User: The target is a globin domain-containing protein from Vibrionaceae.

Target sequence: MDHHEVFNDSYLRCNENPEFFTLFYQIFWESSDHFREMFADTDMNHQIQMLRASLHILMLASVSTDAKELVKRFGVRHGTTGYGVKPEDLDIWFECMLQTVSICDRNWTPEVELAWRQCFAKGIEVMKAHCSGYLPLVD

Starting minibinder: MNFYGLVRGIIEDEDFEHDEDDDEPEIVYKAGLSLLEKEPPNNPILRYKKLLEKDLEEHLKEKYQ

Here is the predicted structure of the unmutated complex.
């Protein structure tokens, strides 16, 4: 089956659970106190709304040059605005997303995990490359 | 994750239009739709359009309830 179709069906099943993104942040915060502290003053309702919207851009980076450019700008600002996001933090972030999928997708299979990885691989790669701090920031 | 940089990048790019009443999630969703509309009709990326439209619809329902 086409991994885009596998992903789309899984995304829809996961989003039948209105607590999907809340659970994601709980898992992410449990992975490290550092991550929890990063969100101490955050409006989490707004953060969830933004994450839901931004996943579409991150996924589109796999297939759209213009989307990759948006993701590059996003990555640069995380690396230079002093929040200290490292490339390995983004890997942990995405693994937490996959763990959340495994809990929420009622038809989860290993094929679902591979589809999510394939759909987000380029976007995460672009973010990691531009959040490492070795590229000079030009705003 | 801080999304301010993404929103500013979209607002500063003349190729992305937004309405005065758009909130930050709407700005991001509309940017995604604009990216999709630039693609040829046979591009497999267009299968993601309905996912994005569904999430935007849900956001708007929550905003105006």
């Amino acid at each position: 089956m086409d991994h885009h179709e596998v992903f789309n069906d899984s995304y829809l099943r996961c989003n039948e659970n209105p607590e999907f993104f809340t659970l994601f942040y709980q898992i992410f915060w449990e992975s490290s106190d550092h991550f929890r502290e990063m969100f101490a003053d955050t409006d989490m309702n707004h953060q969830i709304q933004m994450l839901r919207a931004s996943l579409h851009i991150l996924m589109l980076a796999s297939v759209s040059t213009d989307a990759k450019e948006l993701v590059k700008r996003f990555g640069v600002r995380h690396g230079t605005t002093g929040y200290g996001v490292k490339p390995e933090d983004l890997d942990i972030w995405f693994e937490c997303m996959l763990q959340t999928v495994s809990i929420c997708d009622r038809n989860w299979t290993p094929e679902v995990e591979l589809a999510w990885r394939q759909c987000f691989a380029k976007g995460i790669e672009v973010m990691k490359a531009h959040c490492s701090g070795y590229l000079p920031l030009v705003d | 994750m801080n999304f301010y940089g993404l929103v500013r990048g979209i607002i500063e790019d003349e190729d992305f239009e937004h309405d005065e009443d758009d909130d930050e999630p709407e700005i991001v969703y509309k940017a995604g739709l604009s990216l999709l509309e630039k693609e040829p009709p046979n591009n497999p990326i267009l299968r993601y359009k309905k996912l994005l439209e569904k999430d935007l619809e849900e956001h708007l329902k929550e905003k105006y309830q």

Expert: Every structure and outcome discussed here is a computed prediction, with no experimental check behind it.

User: The first trial is E62Q, in the binder's third helix. E62 only grazes the target's Q49. What happens?

Expert: The ranking is essentially unchanged, so the starting design remains the current lead. Q62 makes no lasting contact with the target, and the binder's G9 and H59 lose their contacts with target R73 and Q49. The charge at this peripheral position seems to matter little.

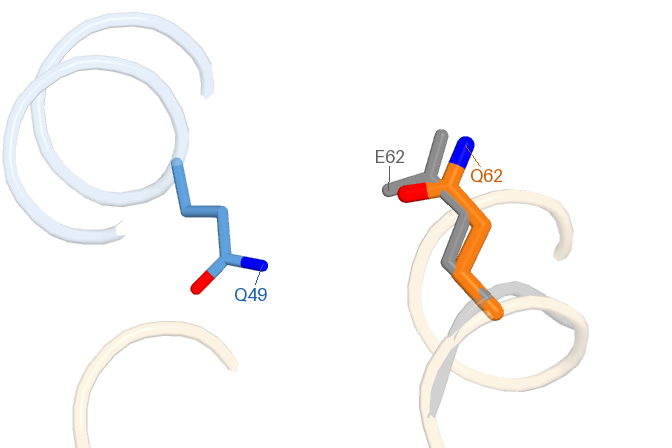
E62Q near target Q49, with the old side chain in gray, the new one in orange and target residues in blue. Here and below, any dashes link polar atoms that lie close in one sampled model; the text goes by what most predictions agree on, which may be fewer bonds.

User: What about G9A, in the first helix? The backbone of G9 hydrogen-bonds to the target's R73.

Expert: This mutation is predicted to strengthen binding, and it becomes the current lead. A9 rests against R73, and the binder's L6 gains contact with target I57. Alanine favors a helix more than glycine does, so it may steady this segment while adding a little nonpolar surface.

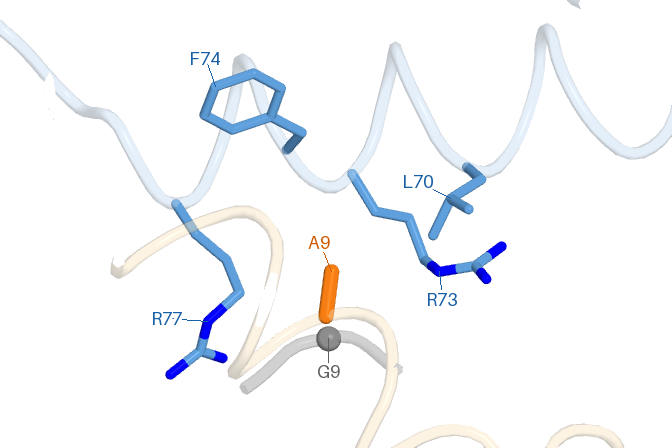
G9A with target L70, R73, F74 and R77.

User: Y48, in the third helix, hydrogen-bonds to target H4 and lies against H4, F7, N8, M59 and L60. How does Y48H fare?

Expert: It ranks level with the current lead and is not kept. H48 retains those contacts apart from L60 and adds a hydrogen bond to N8. Smaller contacts come and go elsewhere. A more compact ring that can still hydrogen-bond apparently does much the same job.

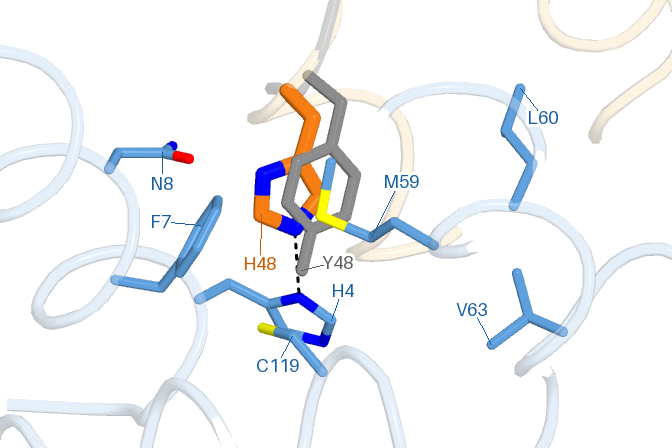
Y48H among target H4, F7, N8, M59 and L60.

User: In the first helix, F3 nestles among the target's Q47, M50, L51, S54 and F74. What does F3A do?

Expert: It is predicted to weaken binding, so F3 stays. A3 reaches only M50. The phenyl ring fills a largely hydrophobic pocket, and a methyl group probably leaves most of that space empty.

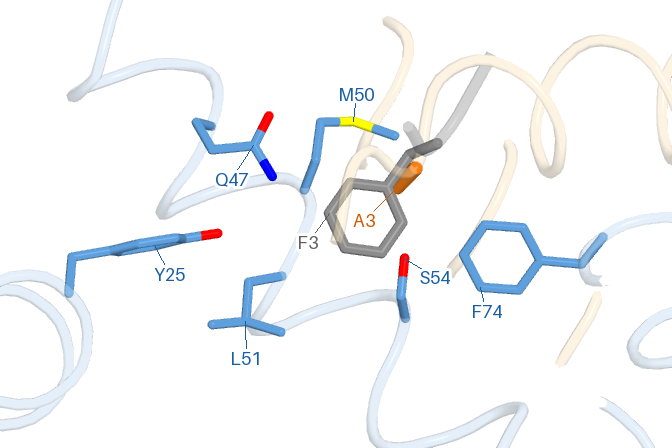
F3A with target Q47, M50, L51, S54 and F74.

User: E24, in the second helix, hydrogen-bonds to target H46 and leans on H46 and M50. And E24N?

Expert: That ranks far worse and is dropped. N24 hardly reaches M50, and the hydrogen bond is gone. The binder shifts on the target: its D23 and P25 now meet H46, while its M1 loses contact with target Q47, F74 and W93. Asparagine is shorter and uncharged, so glutamate's reach, its charge or both may help hold the binder in position.

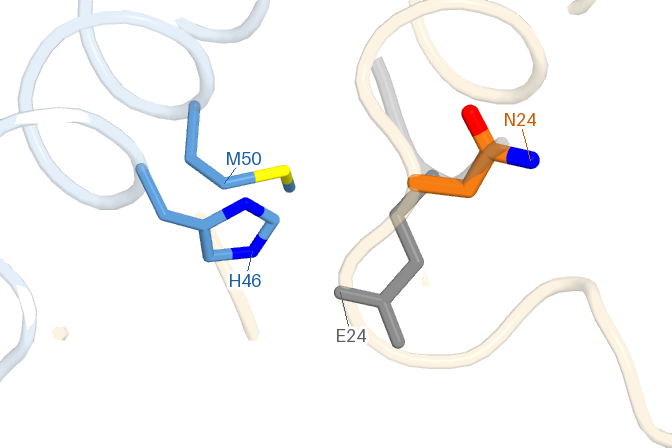
E24N beside target H46 and M50.

User: How about L52Q? L52 is in the third helix and sits against the target's H56.

Expert: Predicted binding is greatly diminished, and the leucine is retained. Q52 still touches H56, so the contacts alone do not explain the drop. A polar amide may be poorly suited to a spot where leucine offers the histidine ring a nonpolar surface.

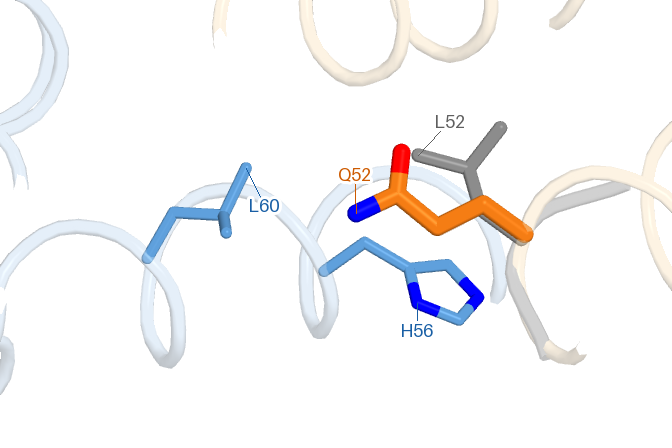
L52Q with target H56 and L60.

User: Y29, on the second helix, covers target A53 and H56. What comes of Y29Q?

Expert: The design ranks much worse, so the current lead stands. Q29 keeps A53 but loses H56, and the neighboring binder residue V28 comes away from target I57. The broad aromatic ring likely covers this stretch of target helix in a way that a flexible polar chain cannot.

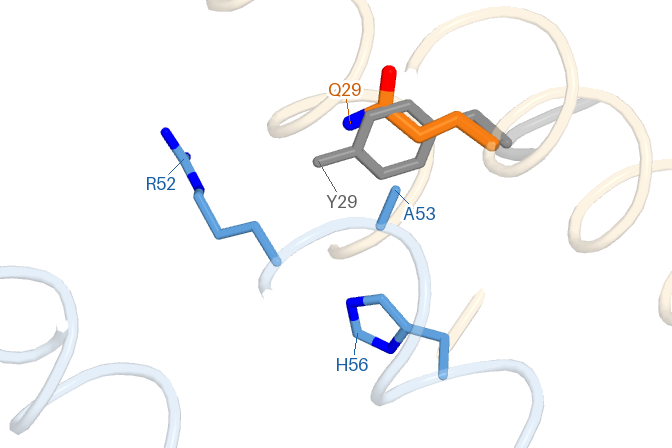
Y29Q facing target R52, A53 and H56.

User: Farther along that helix, L36 touches the target's L60. What is the effect of L36F?

Expert: The predictions show weaker binding, and the mutation is set aside. F36 still meets L60, but the binder's L35 no longer does, and the binder's E39 ends up near the like-charged target D66. The bulkier ring may disturb the local fit even though it is hydrophobic.

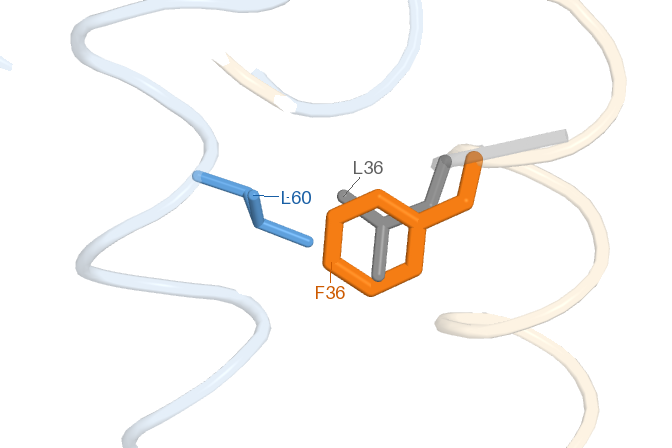
L36F next to target L60.

User: P25, early in the second helix, rests on target Q49 and M50. What about P25R?

Expert: It ranks far worse and is not carried forward. R25 keeps Q49, loses M50 and brings its positive charge close to the target's R52. Repulsion may contribute, as may the loss of proline's compact, rigid ring.

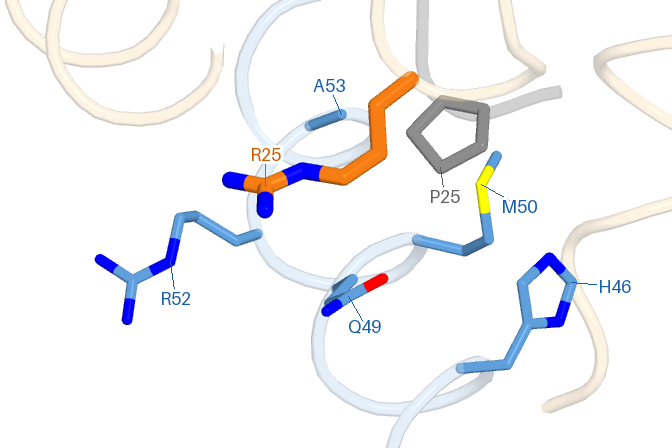
P25R with target H46, Q49, M50, R52 and A53.

User: E39, in the loop after the second helix, just brushes target S64. How does E39F do?

Expert: There is no appreciable change in rank, and E39 stays. F39 settles against S64, while the binder's Y48 loses contact with target L60. A small polar residue on a target loop probably gives an aromatic ring little to bury itself against.

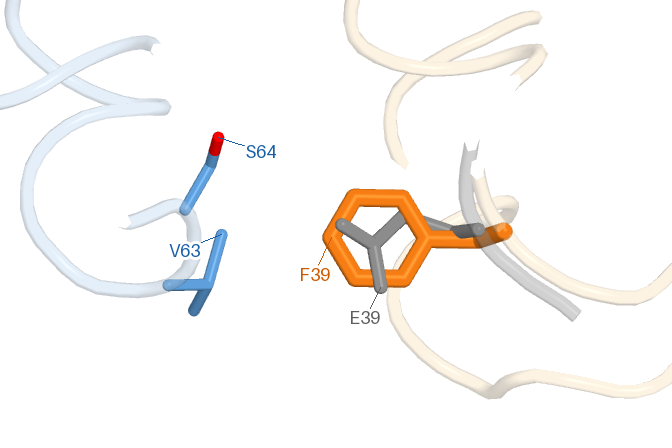
E39F near target V63 and S64.

User: A9 in the current lead touches the target's R73. What happens with A9L?

Expert: Leucine is predicted to diminish binding, so alanine is kept. L9 reaches target F74 and R77 as well as R73, but the binder's M1 loses F74 and its F3 loses target Q47, despite some gains elsewhere. With alanine ahead of both glycine and leucine, this position seems to suit a small side chain that supports the helix without displacing its neighbors.

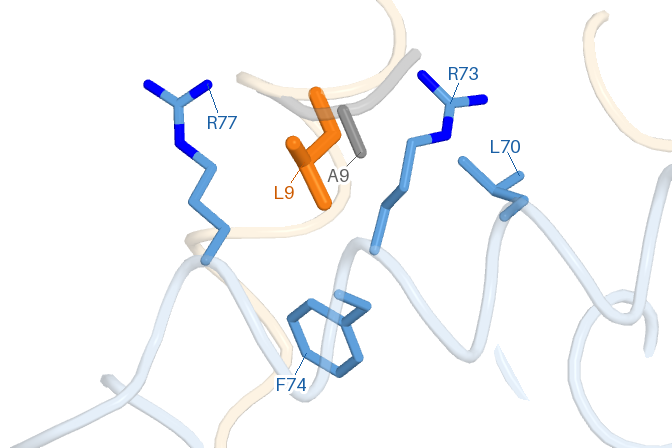
A9L with target L70, R73, F74 and R77.

User: Next door, I10 lies against target L70. And I10Y?

Expert: It ranks worse than the current lead and is discarded. Y10 maintains the L70 contact, but the binder's F3 pulls away from target Q47, M50 and L51. The larger ring may nudge the first helix enough to partly unseat F3 from its pocket.

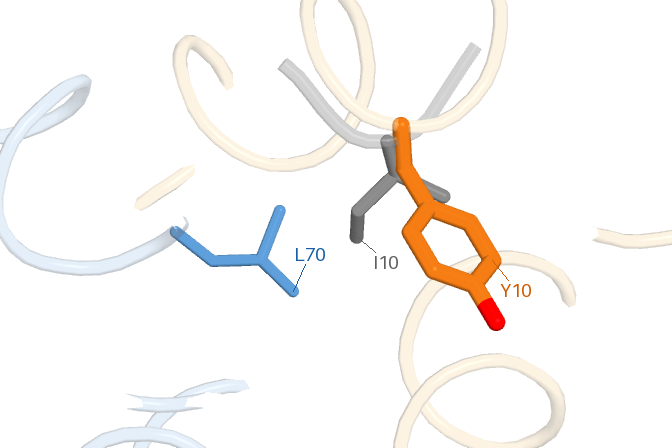
I10Y beside target L70.

User: K38, at the end of the second helix, forms a salt bridge with the target's D66. What does K38D do?

Expert: Binding is predicted to weaken, and the lysine remains. D38 has no stable contact with the target. Reversing the charge removes the salt bridge and leaves an acidic group on a part of the binder that faces another acid, which plausibly accounts for the loss.

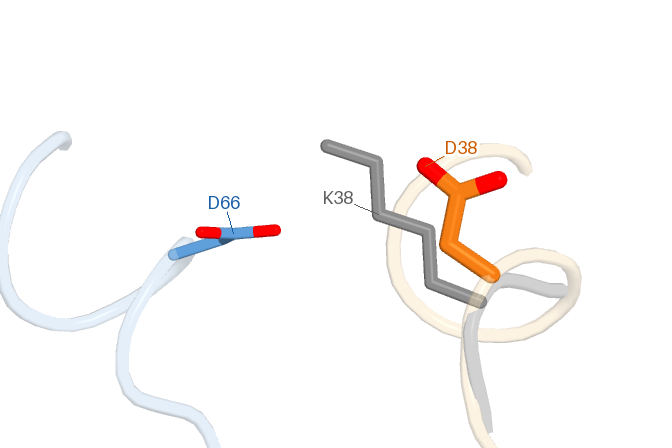
K38D with target D66.

User: R8, in the first helix, is close to the similarly charged target R77 but scarcely touches it. How does R8D turn out?

Expert: The two rank about equally, so R8 is left in place. D8 does make contact with R77, though without forming a salt bridge. The binder's E12 already pairs with that arginine, which may leave little to gain from another acid.

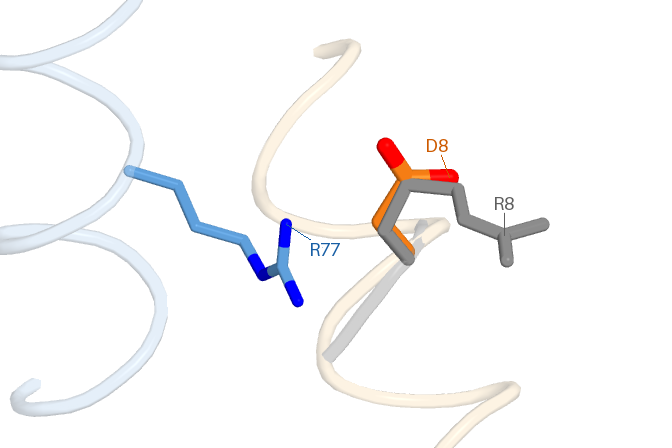
R8D near target R77.

User: Returning to P25 and its contacts with target Q49 and M50, what about P25N?

Expert: This is predicted to weaken binding sharply, and proline stays. N25 touches both residues and even hydrogen-bonds to the backbone of M50, while the binder's F3 and H59 lose target Q47 and Q49. Since uncharged asparagine fares badly too, repulsion is unlikely to be the whole story for arginine. Proline's shape and backbone rigidity near the start of the helix are the likelier common factor.

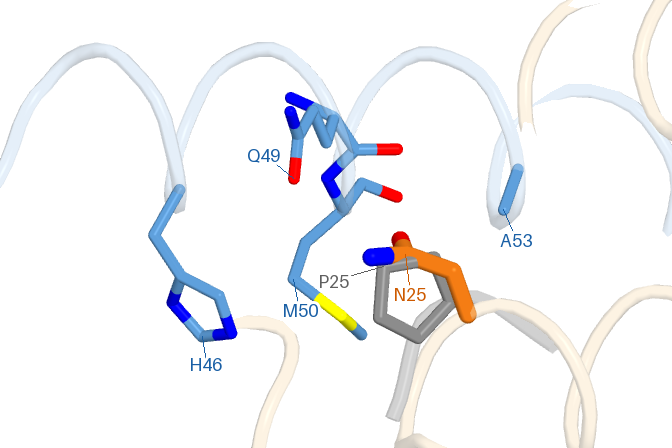
P25N with target H46, Q49, M50 and A53.

User: The binder's R47, in the third helix, makes a salt bridge with target D2, touches H4 and has a backbone hydrogen bond involving N8. What happens with R47Q?

Expert: The ranking holds steady, and the current lead is unchanged. The new glutamine keeps only the H4 contact. The salt bridge thus appears dispensable, perhaps because D2 lies in a loop at the target's N-terminus, where water can compete for it.

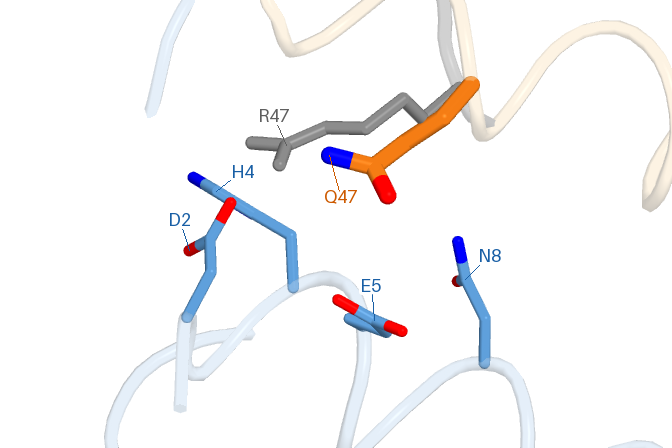
R47Q with target D2, H4, E5 and N8.

User: And R47I, replacing that same arginine with its links to target D2, H4 and N8?

Expert: Isoleucine is predicted to boost binding, and this design becomes the current lead. I47 lies against the target's H4, E5 and N8. The binder's P44, Y48 and E39 gain contacts with target H4, V63 and S64, respectively, although its I45 loses L60 and its Y48 loses N8. Glutamine also gives up the charge and brings no gain, so the benefit probably comes from a compact nonpolar side chain fitting against this target helix.

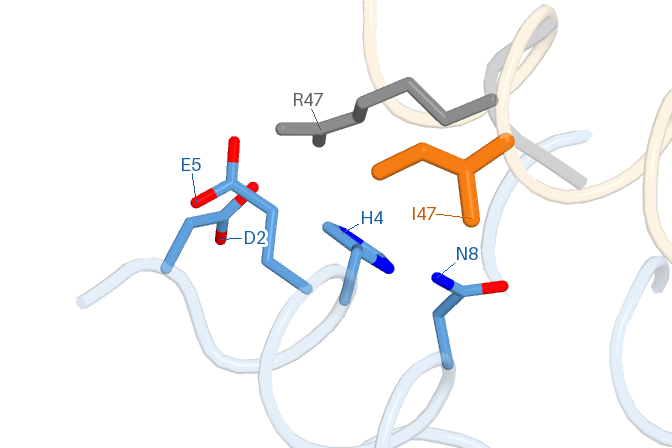
R47I with target D2, H4, E5 and N8.

User: Which design is best overall?

Expert: The one carrying G9A+R47I. It ranks better than the starting design, and its interface is predicted with confidence.

Final sequence: MNFYGLVRAIIEDEDFEHDEDDDEPEIVYKAGLSLLEKEPPNNPILIYKKLLEKDLEEHLKEKYQ

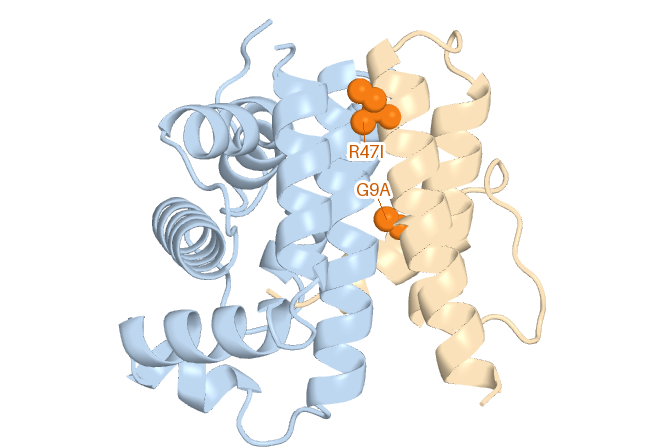
The final complex, with the target in pale blue, the binder in pale orange and the side chains that differ from the start as orange spheres.

User: So what does this target want from a binder?

Expert: The predictions favor closely fitted nonpolar side chains, supported by selected polar contacts. The most sensitive binder positions face the target's H46 to H56 stretch: glutamate at 24 for H46, proline at 25 against Q49 and M50, and tyrosine at 29 and leucine at 52 around H56. Position 3 favors a large hydrophobic ring for the pocket by M50, L51 and F74, and position 38 a positive charge for D66. Alanine suits position 9, next to target R73, and isoleucine suits position 47, along target H4, E5 and N8.

The predictions argue against extra bulk at binder positions 9, 10 and 36, glutamine at 29 or 52, an acid at 38, and trimming F3 or E24 or replacing P25. Positions 8, 39, 48 and 62 tolerate the mutations tried without gaining from them. Throughout, an added contact counts for little in the predictions if the surrounding fit suffers.